Side-chain replacements in a nanobody against a pyrophosphokinase

The target is 2-amino-4-hydroxy-6-hydroxymethyldihydropteridine pyrophosphokinase from unclassified Bacteroidota.

Target sequence: MKKYYLLLGSNIGNSINVINKCIEEIENNVGVILNRSSFYISEPWGFSSNNMFYNIAIEIASLLKPEDLLEYIKNIELANGRIKNETQWSDRIIDIDILFIDNMIINTPNLTVPHKLLHKRMFVLKPLSQIAGELIHPIFNQNINSLLKECDDKSNVKKLITPNI

Starting nanobody, numbered sequentially along the chain: DVQLQASGGGSVQAGGSLRLSCVASQNITDDNAMGWYRQVPGSQRERVALILGSELYYAGSVEGRFTISRDNAKNSIYLQMNNLKPEDSAVYYCRALIRGPYWGQGTQVTVSS

Co-folded model of the target and the binder:
């Protein structure tokens, strides 16, 4: 059984509902959700509500091998309207990224773990720090809280305050 | 295939206690994630408690009142539910991640005010 740290993101349509649907699919078919962050909101372009970017980080336990989990999350993205050729900054219905798998380092053509850009993006580090602030990045030998303090990304990323469910 | 049989539900007055049991048809170990979920008709199923090795996870609404435990020798997990409230009324399901996810049939818990 491996612990996976995933980032889910959406900036089209009912972003919270789409993300929650994907989390339910992961819980039902892939493994168990151990922890989840609040939703975080960022404004990639002005104050249009249709362009607000929503992110959430989750920690899961799963029996799937990394390659099989990657294939599963790609299928979730396709089923919920992800277009494979979109850039990370383009509009998207759902995007699911693998951030960490335990303390593993993986460098294959299809999978890079830890995620290549996680330490450079505030919309990754803020939600991740909420659930895994003490997690050690195996390449930098620093925890997520330390990486968050050093991050040069000036993006305004705000925690969405919702009642606990 | 793994079969999970949940039992121990029933009716109690508010403030009362119940103990749920879930028996697996296959050997369980500390490496198997196991938990209790509950569902009220018309609502989504909610996770109440999870056990994985020494790690225990509880929904905020039940923390301090409910205790999950495991007895691998009996292929069982338990949910001790104390200080029960009317909002705890639901069908309770056990779930296990052994070679894949498996669900029990559920047991009804009803708490009267």
């Amino acid at each position: 059984m491996k612990k996976y740290y995933l980032l889910l993101g959406s900036n089209i349509g009912n972003s919270i509902n789409v993300i929650n649907k994907c989390i339910e699919e992961i819980e039902n078919n892939v493994g168990v959700i151990l922890n989840r962050s609040s939703f975080y909101i960022s404004e990639p372009w002005g104050f249009s509500s249709n362009n607000m970017f929503y992110n959430i980080a989750i920690e899961i336990a799963s029996l799937l091998k990394p390659e099989d989990l990657l294939e599963y999350i790609k299928n979730i993205e396709l089923a919920n309207g992800r277009i494979k050729n979109e850039t990370q900054w383009s509009d998207r219905i759902i995007d699911i990224d693998i951030l960490f798998i335990d303390n593993m380092i993986i460098n294959t053509p299809n999978l890079t773990v830890p995620h290549k850009l996680l330490h450079k993006r505030m919309f990754v580090l803020k939600p991740l720090s909420q659930i895994a602030g003490e997690l050690i990045h195996p390449i930098f030998n620093q925890n997520i809280n330390s990486l968050l303090k050093e991050c040069d990304d000036k993006s305004n990323v705000k925690k969405l305050i919702t009642p606990n469910i | 295939d793994v079969q999970l049989q949940a039992s121990g539900g029933g009716s109690v007055q508010a403030g009362g206690s119940l103990r749920l049991s879930c028996v697996a048809s296959q050997n369980i170990t500390d490496d198997n994630a196991m938990g209790w979920y509950r569902q009220v008709p018309g609502s989504q199923r909610e996770r109440v408690a999870l056990i994985l090795g020494s790690e225990l996870y509880y929904a905020g609404s039940v923390e301090g009142r409910f205790t999950i435990s495991r007895d691998n020798a009996k292929n069982s997990i338990y949910l001790q539910m104390n200080n029960l409230k009317p909002e705890d009324s639901a069908v309770y399901y056990c779930r296990a991640l052994i070679r894949g996810p498996y669900w029990g049939q559920g047991t009804q818990v009803t708490v009267s005010s």

Structures and outcomes alike are computed, not measured, so every statement about binding is a prediction drawn from a modeled interface.

1. The starting nanobody is the first template, the best design so far on which a variant is built. Two replacements fall in its CDR3, R95T and I98W. R95 forms a salt bridge with target E27 and hydrogen bonds to the backbone of target E27 and G31, while I98 grazes target L63. The variant is expected to be a much weaker binder, and it has no reliable modeled position. Threonine lacks arginine's reach and charge, a likely cost, though the bulky tryptophan may contribute.

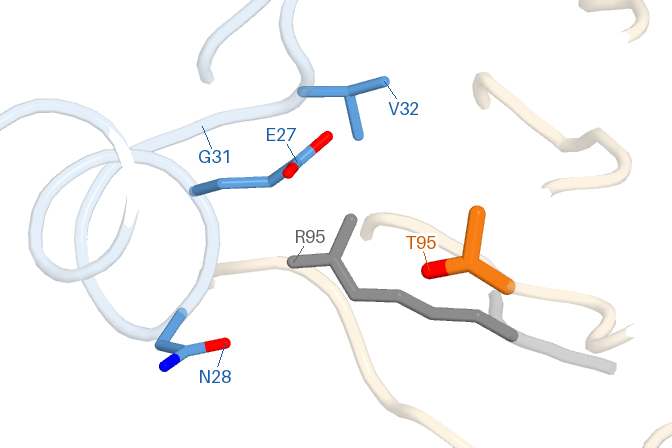
R95T near target E27, N28, G31 and V32, with the old side chain gray, the new one orange and target residues blue. The close-ups each come from a single predicted structure, whose polar contacts are dashed; the description keeps to bonds found in a majority of the models.

2. L50Y in CDR2 is paired with R95W. L50 rests against target V32, and R95 makes its polar contacts with target E27 and G31. The pair is predicted to weaken binding greatly. No dependable structure emerges, but tryptophan cannot form the salt bridge, and tyrosine may crowd the target's valine.

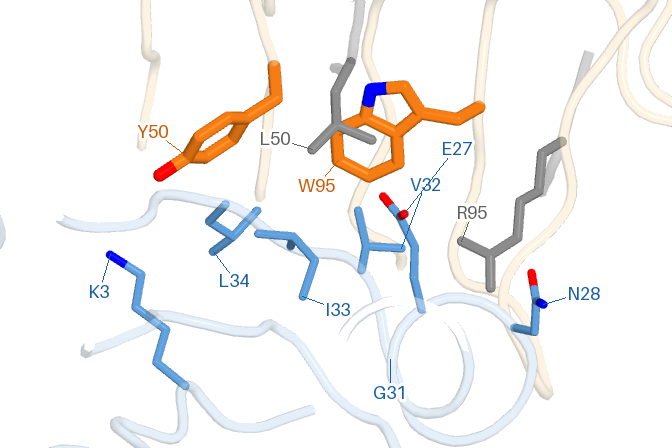
R95W and L50Y with target residues including E27, G31, V32 and L34.

3. Y57S changes a CDR2 residue lying against target L34, and P101G changes a CDR3 residue lying against target N28 and N29. By the model, this variant is far less likely to bind. Its placement is uncertain. Both replacements remove packing surface, and glycine may also loosen a loop that proline restrains.

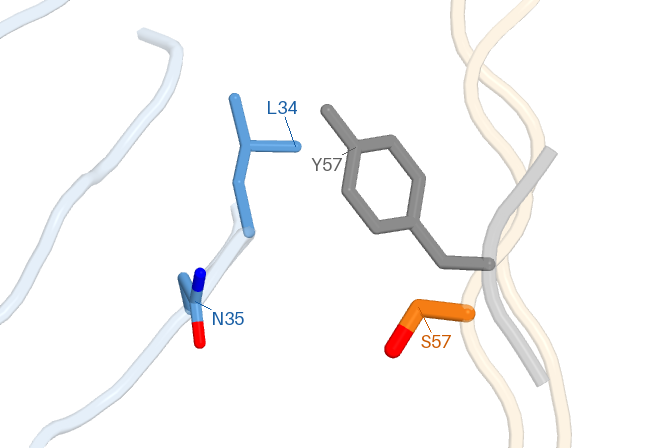
Y57S beside target L34 and N35.

4. A33Y in CDR1 and L50V in CDR2 alter residues that both contact target V32. The predicted effect is strongly negative, with no trustworthy arrangement of the chains. A tyrosine ring may not fit where alanine's methyl group sits, and the shorter, branched valine may meet the target poorly.

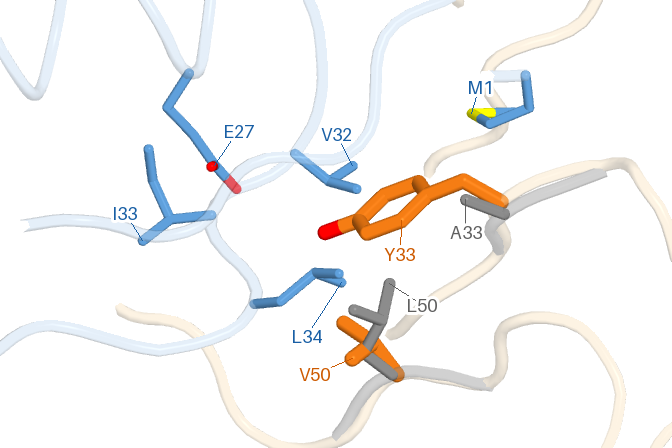
A33Y and L50V, overlaid on the template's pose, near target M1, V32, I33 and L34.

5. D31Y in CDR1 accompanies L52M in CDR2. D31 only brushes target M1, and L52 lightly touches target L34 and A61. These replacements are predicted to destabilize the complex severely. The model cannot place the variant with confidence, and such faint original contacts do not explain so large a loss.

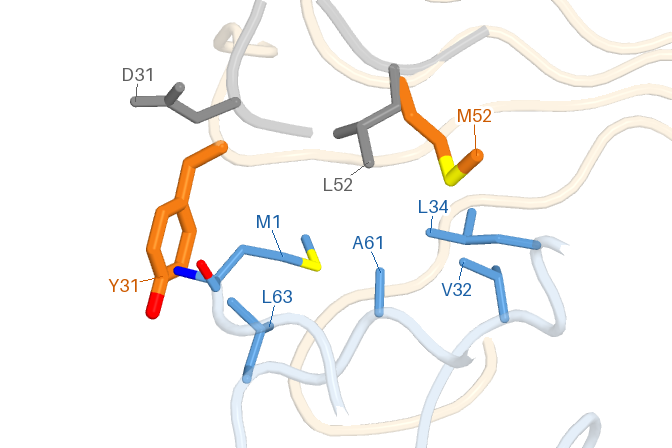
L52M and D31Y, overlaid on the template's pose, near target M1, L34 and A61.

6. A33P and L97P put proline into CDR1 and CDR3. A33 contacts target V32, while L97 lies across target M1, G31 and L63. Predicted binding is about unchanged, and the template stays. The nanobody sits differently, with P33 against target G31 and V32 and P97 making no consistent contact. The new arrangement may offset the lost leucine packing, so this result does not show that L97 is dispensable in the original one.

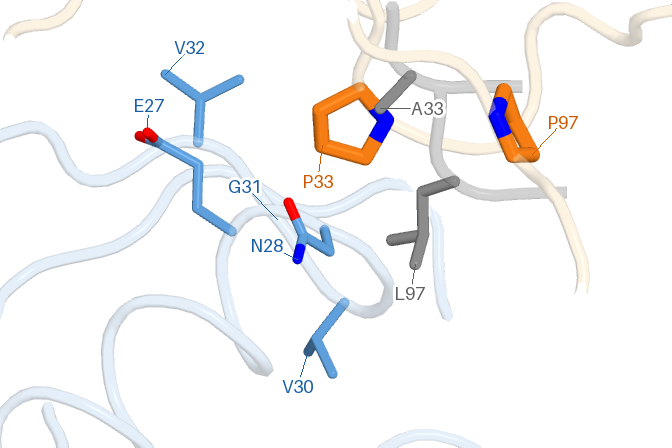
A33P and L97P, with the template overlaid on the new pose, near target E27, N28, V30, G31 and V32.

7. L50Y now comes with P101S. The leucine sits against target V32, and the proline against target N28 and N29. A far weaker binder is expected, and no reliable complex is modeled. Both variants containing Y50 fare badly, which suggests crowding, but each also changes a CDR3 contact residue that could account for the loss.

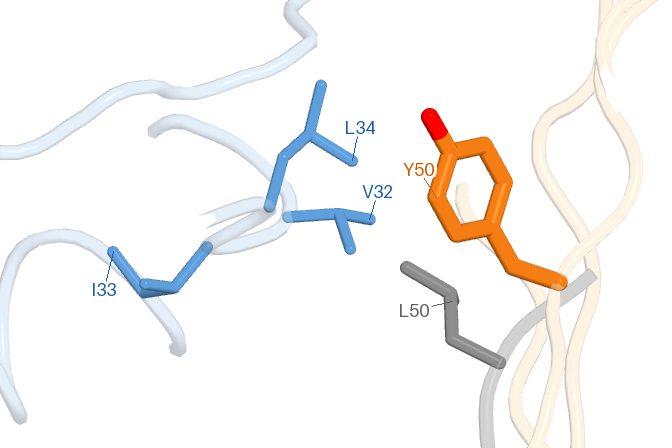
L50Y beside target V32, I33 and L34.

8. N32D in CDR1 is combined with G100A in CDR3. N32 has no persistent contact with the target, and G100 skims target L63. The pair is predicted to strengthen binding, and this variant becomes the template. D32 still makes no lasting contact, and A100 still only skims target L63. Elsewhere, framework R47 gains a hydrogen bond to the backbone of target L34, while binder A33 loses its packing with target V32 and binder R95 its bond to the backbone of target G31. The benefit seems indirect, perhaps because alanine limits loop flexibility, but neither replacement is tested alone.

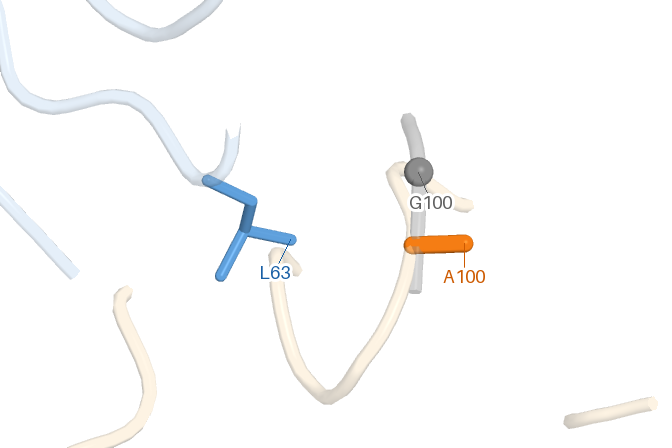
G100A beside target L63.

9. L97Y and A100L enlarge two CDR3 side chains. In this template L97 covers target M1, G31, V32 and L63, and A100 grazes target L63. The predicted effect is negative. Y97 retains only target M1 and G31, and L100 has no regular partner. Binder A33 and L52 gain packing with target M1 and L34, respectively, but framework Y37 loses its packing with target E27. The flat ring probably fits this nonpolar patch less well than leucine does.

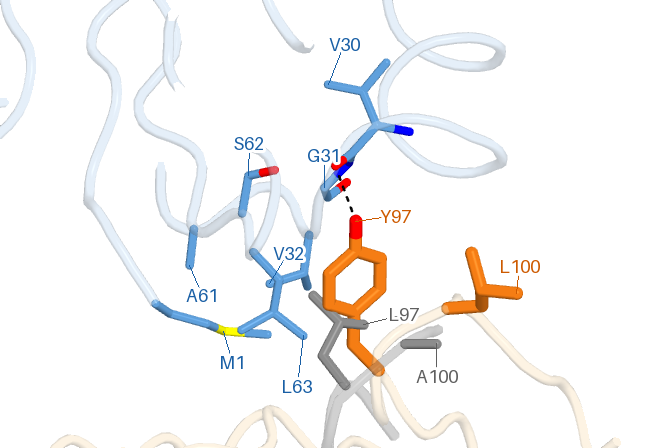
L97Y and A100L with target residues including M1, G31, V32 and L63.

10. I98F and A100P replace CDR3 residues that each have only glancing contact with target L63. The model makes this variant much less likely to bind and gives it no settled position. Lost contacts explain little here. Proline's constrained backbone or phenylalanine's bulk may distort the loop that presents binder R95 and L97.

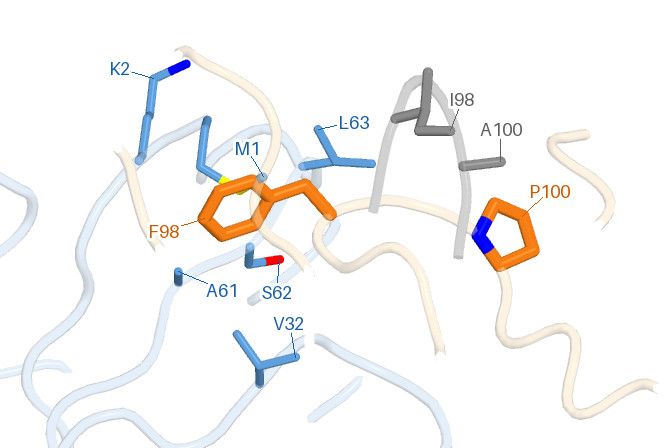
I98F and A100P, overlaid on the template's pose, near target M1, A61, S62 and L63.

11. E55D shortens the CDR2 residue that forms a salt bridge with target K3, and I98A trims a residue that brushes target L63. Together they are predicted to weaken binding sharply, leaving no dependable geometry. Aspartate keeps the charge but may fall short of the lysine. Alternatively, I98 may support the shape of CDR3, since variants with larger and smaller residues there all fare badly.

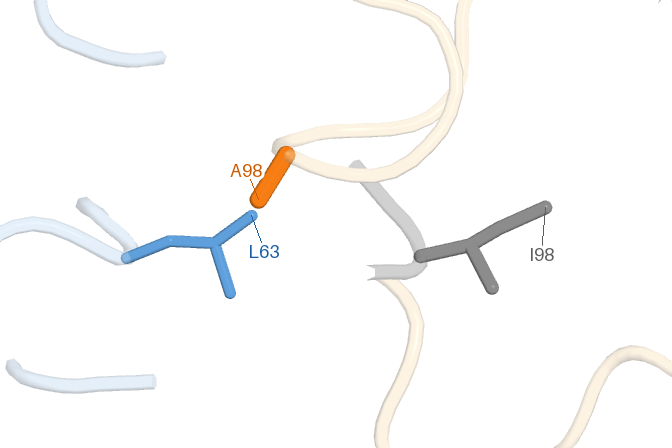
I98A, overlaid on the template's pose, beside target L63.

12. R99T and P101I both fall in CDR3, where the template's R99 and P101 just reach target L63. This variant is expected to be a much stronger binder and becomes the template, retaining D32 and A100. T99 remains marginal, but I101 settles against target N29. Binder R47 and R95 gain salt bridges with target E27 relative to the previous template, and binder L52 gains packing with target L34, although R47 gives up its bond to that residue's backbone. The pair may reseat the loop so that the arginines better engage the glutamate, though the share due to each replacement is unknown.

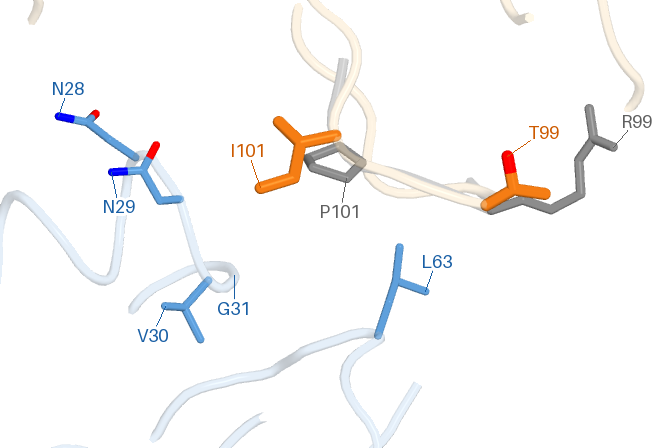
P101I and R99T near target N28, N29, V30, G31 and L63.

13. E55K reverses the charge of the residue paired with target K3, and L97I reshapes the side chain covering target M1, G31, V32 and L63. The predicted effect is roughly neutral, so the template is kept. K55 puts a positive charge near target K3, I97 loses target V32, and binder R95 loses a hydrogen bond to the backbone of target N28. New packing of binder R47 with target E27, and of binder L52 with target M1, may compensate. The salt bridge to target K3 thus seems dispensable here, which shifts suspicion toward I98A in variant 11.

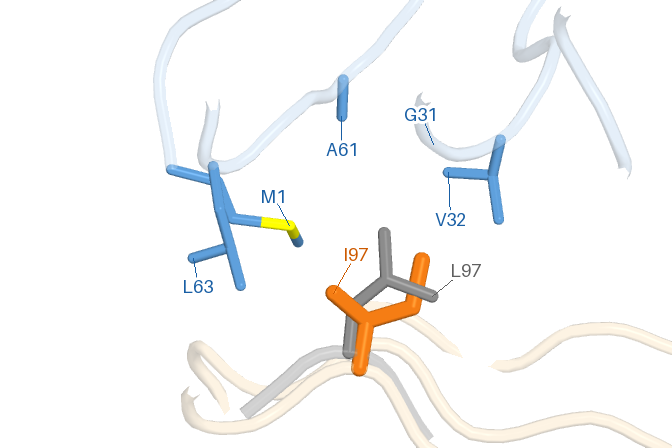
L97I among target M1, G31, V32, A61 and L63.

14. L52Y is paired with L97I. L52 leans on target L34, and L97 on target M1, G31, V32 and L63. The combination is predicted to destabilize the complex. Y52 reaches target M1 and A61 as well as L34, while I97 again loses target V32. Since L97I also appears in a neutral variant, tyrosine is the likelier cause, though it is not isolated. A broader contact need not be a better fit.

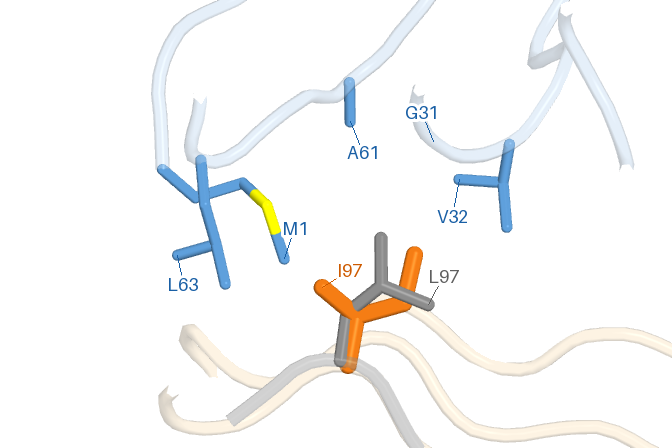
L97I with target M1, G31, V32, A61 and L63 around it.

15. Y57M replaces the ring lying against target L34, and T99V removes a hydroxyl from a residue that grazes target L63. By the model, the variant is less likely to bind. Both new residues keep those contacts, but binder E55 loses its salt bridge with target K3. Given variant 13, that loss alone is an unconvincing explanation. Flexible methionine may support this part of CDR2 less well than a rigid ring.

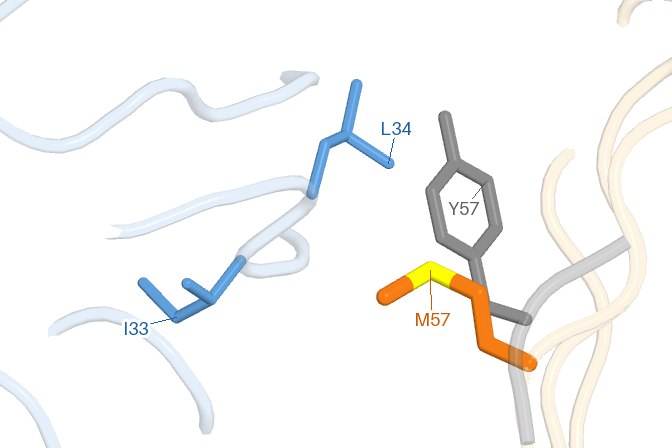
Y57M beside target I33 and L34.

16. A33Y comes with I101K. In the current template A33 contacts target V32, and I101 contacts target N29. The predicted effect is large and negative, and the variant cannot be placed reliably. As in variant 4, tyrosine may be too big for position 33. Lysine also introduces a charge where a nonpolar side chain packs, so either could be responsible.

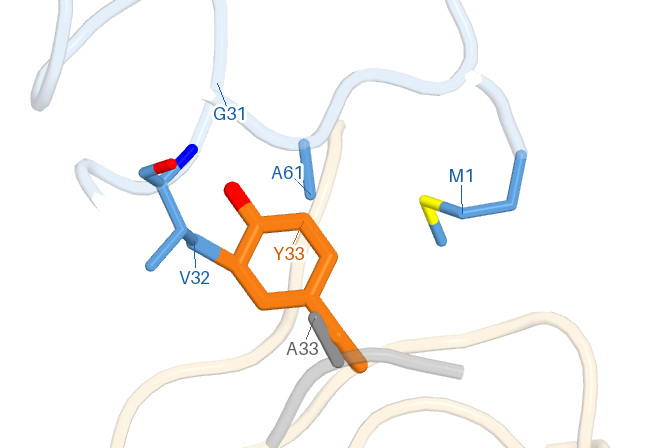
A33Y near target M1, G31, V32 and A61.

17. D31G removes a side chain from a residue that brushes target M1, and L50N puts an amide in place of the leucine against target V32. The variant is expected to bind about as well as the template, which is retained. G31 and N50 keep those contacts. Binder Y57 gains packing and a hydrogen bond with target E59, and binder L52 shifts from target L34 to K3. Binder R47 loses its salt bridge with target E27 and its bond to the backbone of target I33. Gains and losses may cancel, and position 50 apparently tolerates a polar residue of roughly leucine's shape.

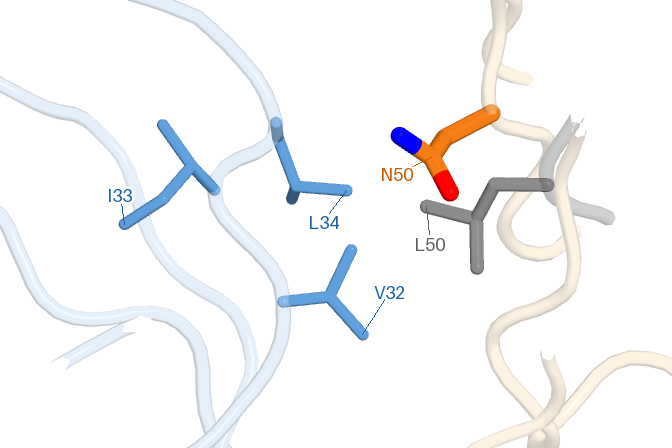
L50N beside target V32, I33 and L34.

The best design overall is variant 12, which carries N32D, R99T, G100A and P101I. It is expected to be a much stronger binder than the starting nanobody, with moderate confidence in its modeled interface.

Final sequence: DVQLQASGGGSVQAGGSLRLSCVASQNITDDDAMGWYRQVPGSQRERVALILGSELYYAGSVEGRFTISRDNAKNSIYLQMNNLKPEDSAVYYCRALITAIYWGQGTQVTVSS

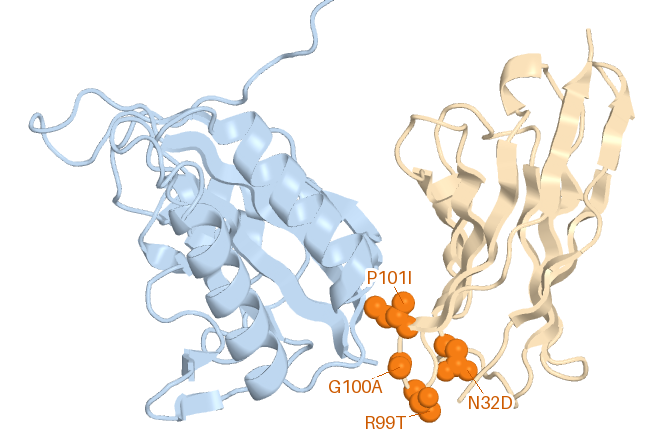
The whole final complex, with the target pale blue, the binder pale orange and the side chains changed by N32D, R99T, G100A and P101I as orange spheres.

The predictions favor a binder that surrounds target E27, on a helix, with polar partners. Arginines at binder positions 47 and 95 supply salt bridges, and Y37 adds a hydrogen bond and packing. The arginines also bond to the target's backbone, R47 at I33 and R95 at E27, N28 and G31.

The neighboring surface favors mostly nonpolar side chains of matched size. Target V32 is met by a small residue at binder position 33 and a leucine-sized one at 50, and target L34 by binder L52 and the ring of Y57. Binder L97 spans target M1, G31, V32 and L63, and binder I101 rests on target N29. Binder E55 pairs with target K3, although that charge appears negotiable.

Because every replacement is tested with a partner, the cautions are inferences. The predictions favor keeping binder R95 and I98, along with D32, T99 and A100, and avoiding tyrosine at 33, 50, 52 and 97. They also argue against removing the ring at 57 or putting glycine, serine or lysine at 101.